Researcher: The site on this bacterial S-adenosylmethionine decarboxylase proenzyme is largely a sheet where greasy side chains mingle with histidines and charges. A binder has to cover the former without leaving the latter buried and unpaired.

The target is: MEQSTPIINHFVALIRLAGVDDWGNLASNLAESLIQKLNLTVIKSDSHNFSPHGETRVYLLSQSHLAIHTWPEDGVMHVDLVTCSEANLGQFEEGVRPDFLREKIIDLQARKV

The starting minibinder, with 63 residues and three helices, is: SGIELIRIVLRHNAQIAKFKYEKTGNEKFLEIHEEALRNAKEFNGDPKIPRTIAEWTLFFAEN

Modelled complex:
């Protein structure tokens, strides 16, 4: 390729949660909401469940990725979005606060890297 | 498989850290690159991705 590294936006969020009954769908539901809200194009996605708990779920985007890691034992989820889209930090932060999750969020730290 | 796609994404993140090092000269990004690349090479579905690898960007984010 003539261009190896485009200008990209890199956002991360660390989310502390309480009262989550089913961690198994949490990462996928958040990812789908974020993808829709930011109009991201997914090429492939996959996940791996760890024993006794936790999941890593990844989405390959055009020239970038979305990764979500969960640590149910700590009540923590991490979101790592690399995108060439025009999204800004505020849109990302709103995107990781969907209605279904909002009441369970104890703390959320979002940053542009 | 899920393992292979995860390794691809981990390698991509390591490449981004290396690019940030080359652009900024900040050696913290080089340390991040080396650790992320090692994690990507060693990941085989067990053990879980360390929180330190997932969370490194929070310590070095520009805000």
């Amino acid at each position: 390729m003539e261009q190896s590294t485009p200008i990209i936006n890199h956002f991360v969020a660390l989310i502390r949660l309480a009262g989550v009954d089913d961690w198994g769908n949490l990462a996928s539901n958040l990812a789908e909401s974020l993808i829709q809200k930011l109009n991201l194009t997914v090429i492939k996605s996959d996940s791996h469940n760890f024993s006794p708990h936790g999941e890593t779920r990844v989405y390959l985007l055009s020239q970038s990725h979305l990764a979500i890691h969960t640590w149910p034992e700590d009540g923590v989820m991490h979101v790592d979005l690399v995108t060439c889209s025009e999204a800004n930090l505020g849109q990302f932060e709103e995107g990781v606060r969907p209605d279904f999750l909002r009441e369970k969020i104890i703390d959320l730290q979002a940053r542009k890297v | 498989s899920g393992i292979e796609l995860i390794r691809i994404v981990l390698r991509h993140n390591a490449q981004i850290a290396k690019f940030k090092y080359e652009k900024t000269g900040n050696e913290k990004f080089l340390e991040i690159h080396e650790e992320a690349l090692r994690n990507a090479k060693e990941f085989n579905g067990d053990p879980k991705i360390p929180r330190t690898i997932a969370e490194w960007t929070l310590f070095f984010a520009e805000n």

How do they meet?

Modeller: Binder helix 1 crosses target V58 and H65, while helix 3 runs from target W71 toward V12, L14 and R111. The structures and effects on binding are all computed, with no experimental test. Each round mutates the template, meaning the best design so far.

Researcher: What does I6H/L58Y/N63T do?

Modeller: Computed binding goes down sharply. Binder H6 hydrogen-bonds to target H69 but gives up the isoleucine's packing on target H48 and V58. Binder Y58 loses the leucine's hold on target V12 and L14, and T63 stays peripheral. The binder also shifts. Lost nonpolar packing is a plausible cause, though no single mutation can be blamed.

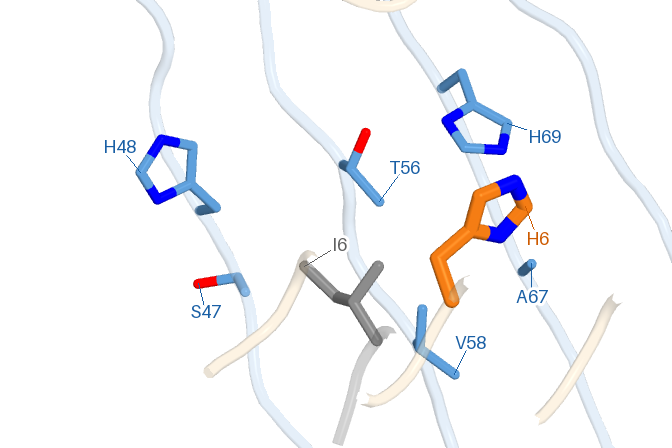
I6H near target H48, T56, V58 and H69, with the old side chain gray, the new one orange and target residues blue. In every panel, a dashed line is a polar contact in that particular model; the discussion ignores those that don't recur across predictions.

Researcher: And Q15M, in helix 1?

Modeller: Computed binding goes up, and this becomes the template. Neither side chain holds a steady contact with the target here, so contacts don't explain the gain.

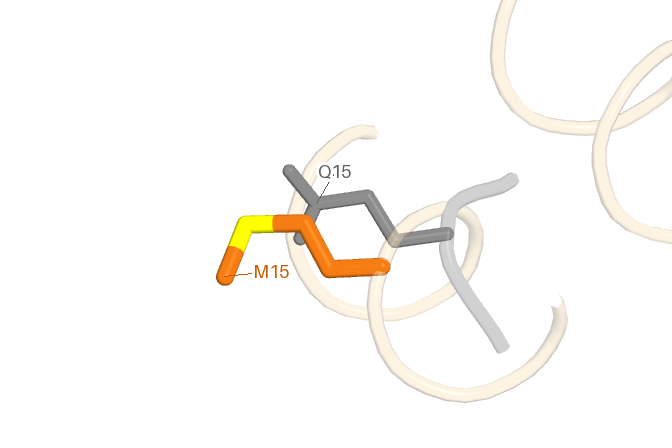
Q15M, with no target residue close enough to draw.

Researcher: What comes of L5K/T57R/L58E?

Modeller: It sends computed binding far down. In the template, L5 lies against target K44, S45, D46 and V58, T57 touches target V12 and hydrogen-bonds to H78, and L58 covers target L14. The variant has no reliable placement, so its contacts are unknown. Charges probably suit these partly greasy patches poorly, since burial strips away their water.

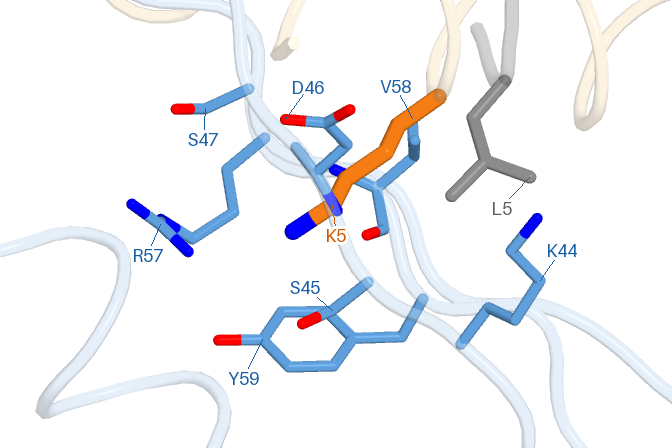
L5K laid onto the earlier design's pose, near target K44, S45, D46 and V58.

Researcher: How about K28G, in helix 2?

Modeller: Computed binding goes down. The lysine only grazes target V113, and glycine makes no lasting contact, although binder K20 gains a hydrogen bond to the backbone of that valine. Glycine's flexibility may destabilize the helix.

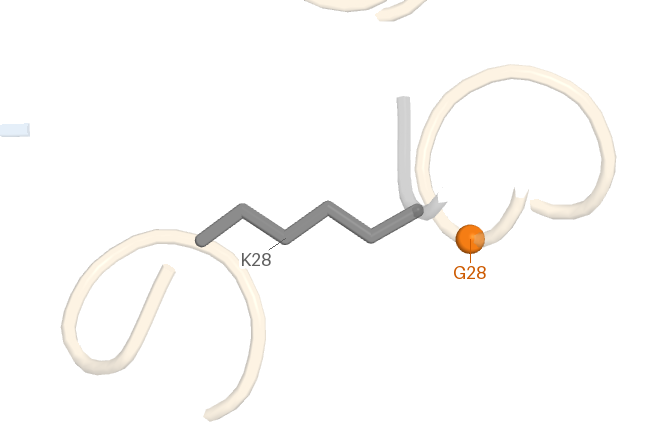
K28G, with the old binder laid onto the new pose and no target residue near enough to draw.

Researcher: What happens with S1Y/I53L/F60I?

Modeller: Computed binding goes down a long way. The original residues make only glancing contacts: S1 with target D46, I53 with target H69 and D80, and F60 with target V113. The variant cannot be placed with confidence, and those light contacts hardly account for so large a loss.

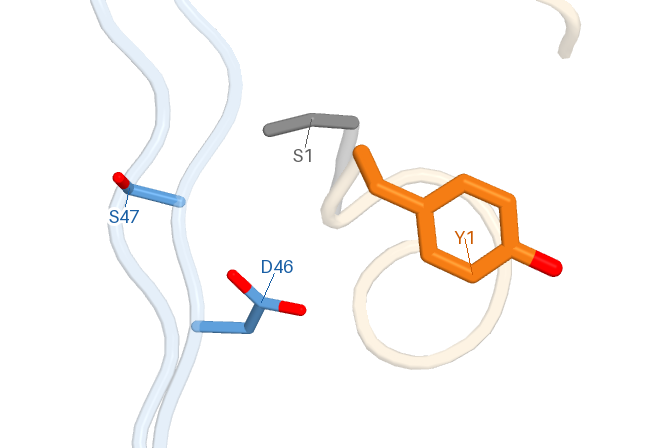
S1Y beside target D46 and S47.

Researcher: And with S1A/I32M/D46E?

Modeller: Here computed binding goes down. Binder A1 brushes target D46, S47 and H48, M32 loses a faint touch on target V113, and the loop's E46 skims target H48, F50 and S51. Contacts appear elsewhere, including binder F43 on target H48, so the interface offers no clear reason.

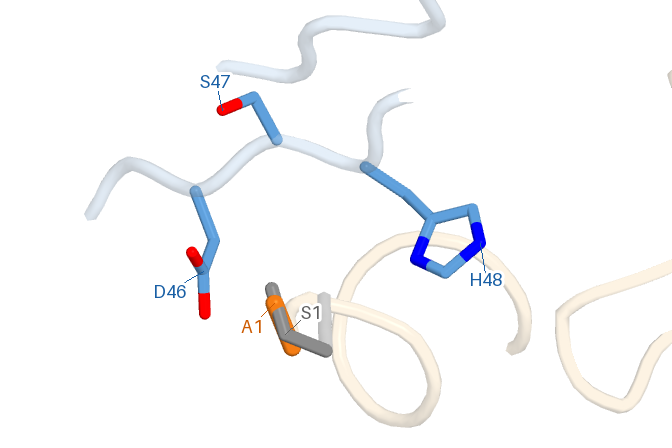
S1A beside target D46, S47 and H48.

Researcher: What does A54T do in helix 3?

Modeller: It takes computed binding down. Alanine nestles against target W71 and H78. Threonine keeps both, adding target H69 and a backbone hydrogen bond to H78, but binder H12 loses its packing on target S64 and H65. A side chain branched next to the backbone may fit awkwardly among these rings, and it suits a helix less well.

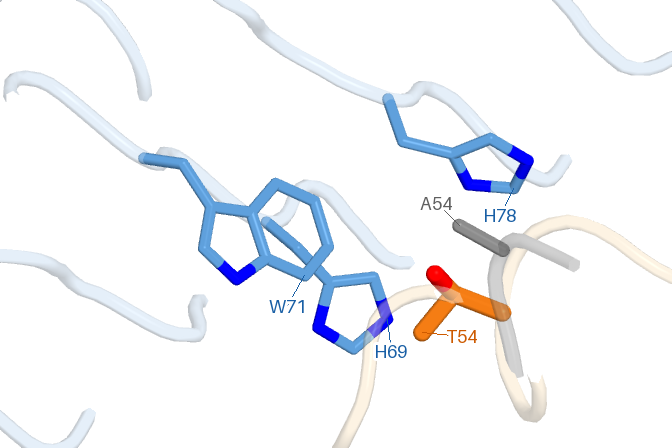
A54T among target H69, W71 and H78.

Researcher: What about V9P, in helix 1?

Modeller: Computed binding is about level, and the template keeps valine. V9 rests on target V58 and H65, whereas proline only skims target H65, A67 and D80. The binder shifts, losing some packing by L5 and I6 while bringing I8 onto target H65, H12 onto target V82, and R51 into a salt bridge with target E73. These gains may offset the losses.

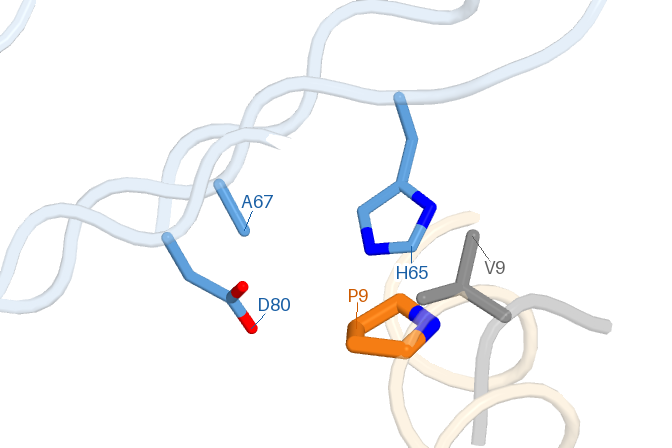
V9P near target H65, A67 and D80, with the old binder laid onto the new pose.

Researcher: How does A54V fare?

Modeller: Computed binding goes down steeply. Like threonine, valine adds target H69 to alanine's partners, W71 and H78, and makes the backbone hydrogen bond. Both branched replacements touch more and fare worse, which suggests that alanine's small size and preference for helices matter more than extra contact.

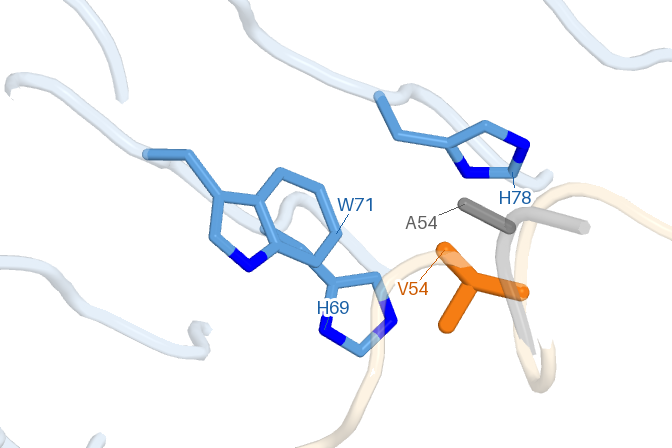
A54V among target H69, W71 and H78.

Researcher: And F60M, late in helix 3?

Modeller: Computed binding goes up, so M60 joins M15 in the template. Either side chain merely grazes target V113. Binder I16 gains target H10, while I6 loses target H48 and V58, and L58 loosens from target L14. That mixed exchange leaves the improvement unexplained.

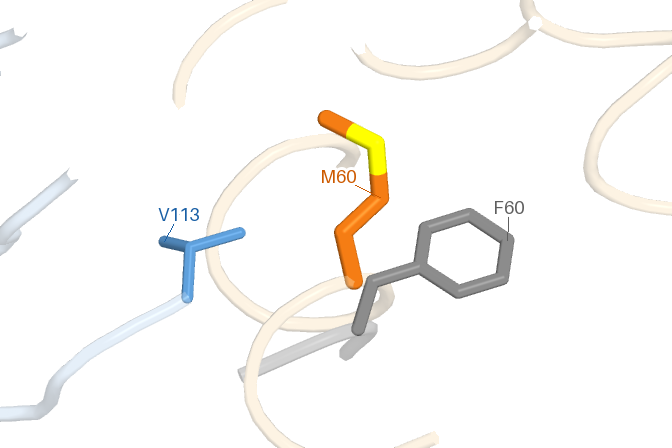
F60M beside target V113.

Researcher: What is the result of L5E/P47K/A61L?

Modeller: Computed binding goes far down. Binder E5 forms a salt bridge with target K44, but sits near the like charge of target D46 and loses the leucine's packing on target S45 and V58. Binder K47 scarcely reaches target F50, where proline sits snugly, and L61 keeps target V113 but loses R111. The pose also moves. Both rounds that put a charge at binder position 5 go badly, though neither isolates it.

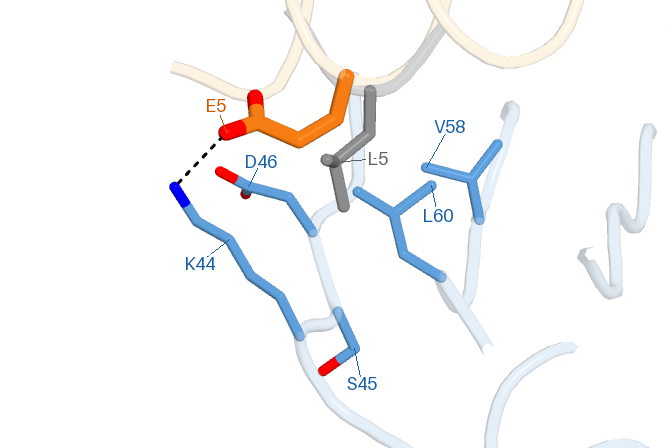
L5E near target K44, S45, D46, V58 and L60.

Researcher: Does E62T change anything?

Modeller: Computed binding holds about steady, and E62 stays. Threonine still lies against target R111 but cannot make glutamate's salt bridge. Binder N13 gains a hydrogen bond to target D80, which may compensate, or the bridge may simply be worth little.

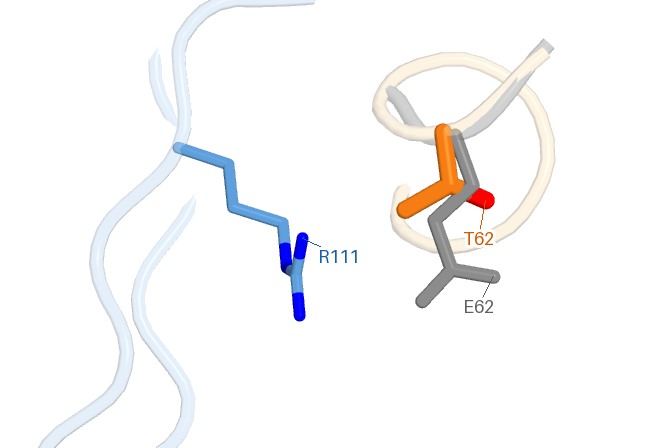
E62T beside target R111.

Researcher: And A61S, next door?

Modeller: With serine, computed binding goes down. Both residues sit against target R111 and V113, so the partners don't explain it. The hydroxyl may pay a price for leaving water without finding a hydrogen bond.

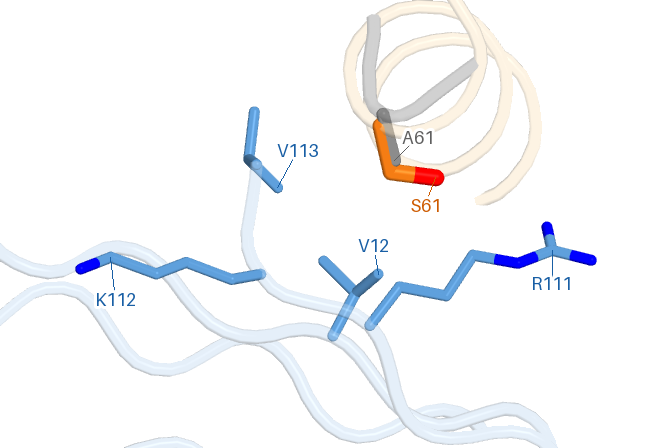
A61S near target V12, R111, K112 and V113.

Researcher: What does H12L do in helix 1?

Modeller: Computed binding goes down. Histidine fits against target S64 and H65 and hydrogen-bonds to the latter, while leucine keeps only the packing on H65. Binder T57 also loses its hydrogen bond to target H78, although I6 recovers some packing. This polar patch seems to prefer a polar partner.

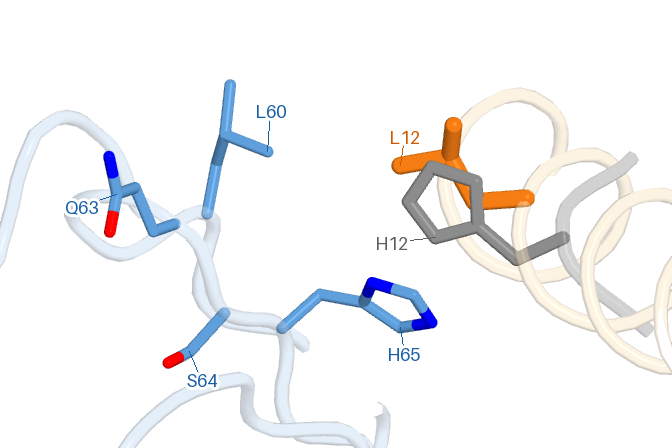
H12L near target L60, Q63, S64 and H65.

Researcher: How about P50F, early in helix 3?

Modeller: That drives computed binding sharply down. The binder's proline lies against target F50 and H69, and phenylalanine keeps both while adding target W71. The contacts alone don't explain the drop. Proline may set the local backbone shape, or the larger ring may crowd the site.

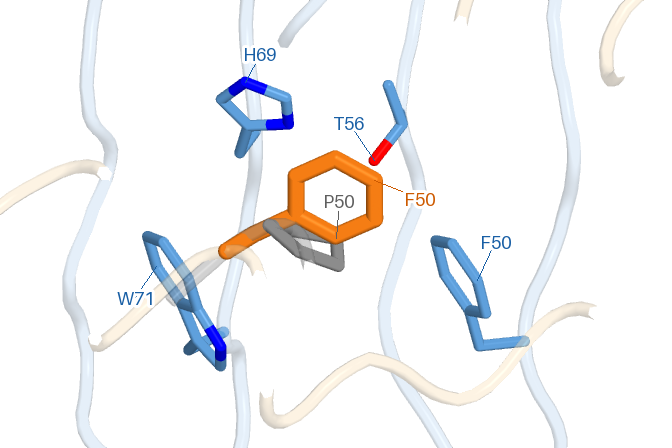
Binder mutation P50F among target F50, T56, H69 and W71.

Researcher: What follows from G2L/D46P/M60R?

Modeller: Computed binding goes down heavily. In the template, the backbone of G2 hydrogen-bonds to target D46, the binder's own D46 brushes target F50, and M60 grazes target V113. No dependable pose emerges for the variant. Leucine might obstruct glycine's close approach, but the loop proline or the new charge could equally be responsible.

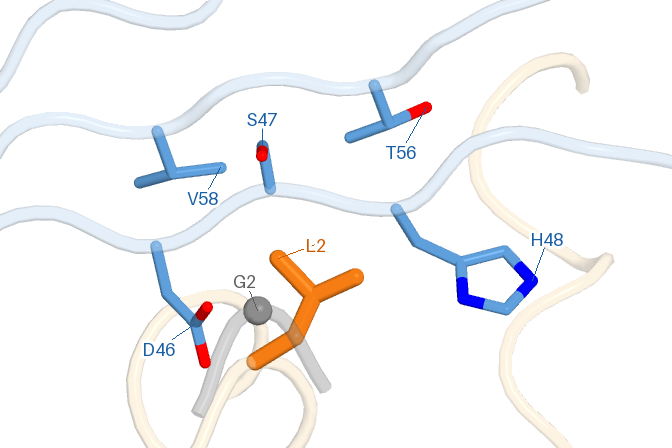
G2L near target D46, S47, H48, T56 and V58.

Researcher: And S1G alone?

Modeller: Computed binding goes down by a wide margin. Serine and glycine both just brush target D46, so the contacts give no explanation. A floppier start to helix 1 is one possibility.

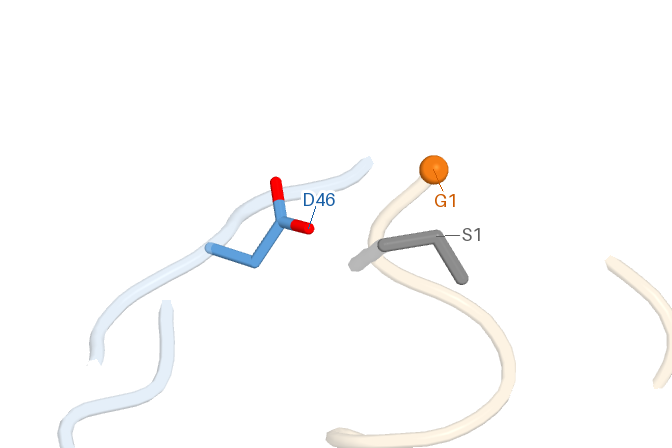
S1G beside target D46.

Researcher: What does N13T/W56F/L58M bring?

Modeller: Computed binding goes up, and all three enter the template. By this stage L58 only skims target V12 and L14, whereas M58 settles onto both and onto target H78. Binder T13 drops asparagine's light contacts with target H10, H65 and D80, and position 56 has no steady partner before or after. Binder I16 also gains target M1, and T57 trades target V12 for H10. Flexible methionine plausibly fills the greasy patch better, but its contribution isn't isolated.

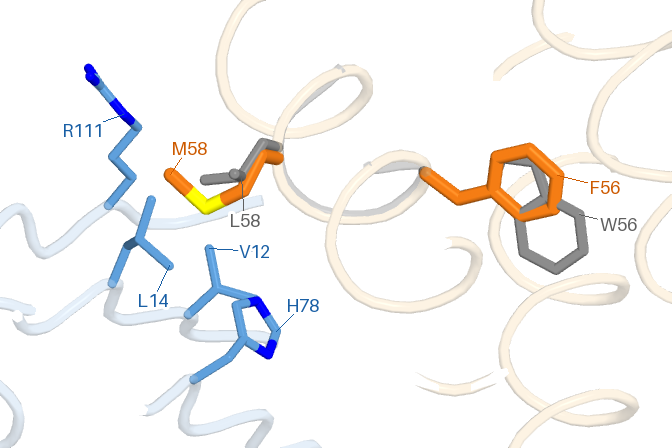
L58M and W56F, with target V12, L14, H78 and R111.

Researcher: What about I53L by itself?

Modeller: Computed binding is essentially unchanged, so I53 remains. Leucine touches target H69 more lightly than isoleucine does, and binder T57 loses target H10. Perhaps in compensation, V9 gains target A67 and R51 pairs with target E73. This hints that the loss with S1Y/I53L/F60I comes from the other mutations, although the template differs.

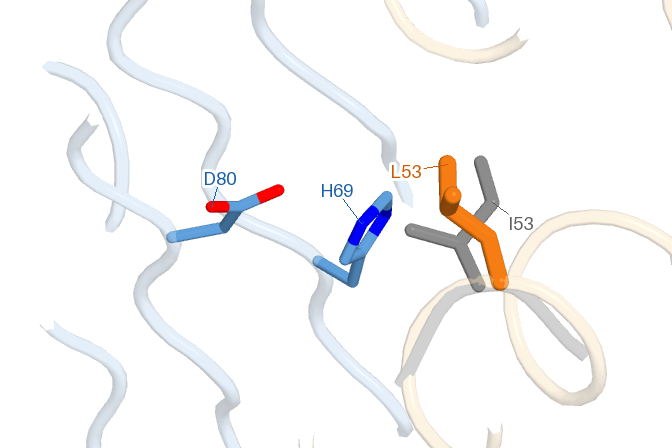
I53L near target H69 and D80.

Researcher: Which design is best overall?

Modeller: The one carrying N13T/Q15M/W56F/L58M/F60M. Its computed binding is far above the start's, and its interface is confidently predicted, with binder M15 now resting on target M1.

Its sequence is: SGIELIRIVLRHTAMIAKFKYEKTGNEKFLEIHEEALRNAKEFNGDPKIPRTIAEFTMFMAEN

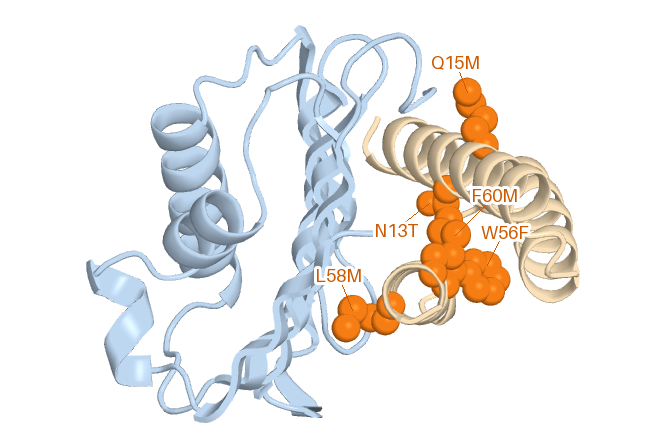
The whole final complex, with the target pale blue, the binder pale orange and side chains that differ from the start as orange spheres.

Researcher: So what does this target want from a binder?

Modeller: The predictions favor two helices laying mostly nonpolar side chains across the sheet, with polar partners for certain histidines. On binder helix 1, that means G2 close to target D46, leucine at 5 over target V58, and histidine at 12 hydrogen-bonding to target H65.

On helix 3, they favor compact residues: proline at 50 against target F50 and H69, alanine at 54 by target H78, and alanine at 61 by target R111 and V113. Binder T57 supplies a hydrogen bond to target H78, and a flexible hydrophobe at 58 covers target V12 and L14. Methionine is favored at the peripheral positions 15 and 60, while 9, 53 and 62 tolerate the replacements tried.

The changes to avoid in the binder are branching at 54, an aromatic ring at 50, a hydroxyl at 61, leucine at 12, and glycine at 1 or 28. Charges at 5, 57 and 58 also look unfavorable, though that evidence comes only from combined mutations.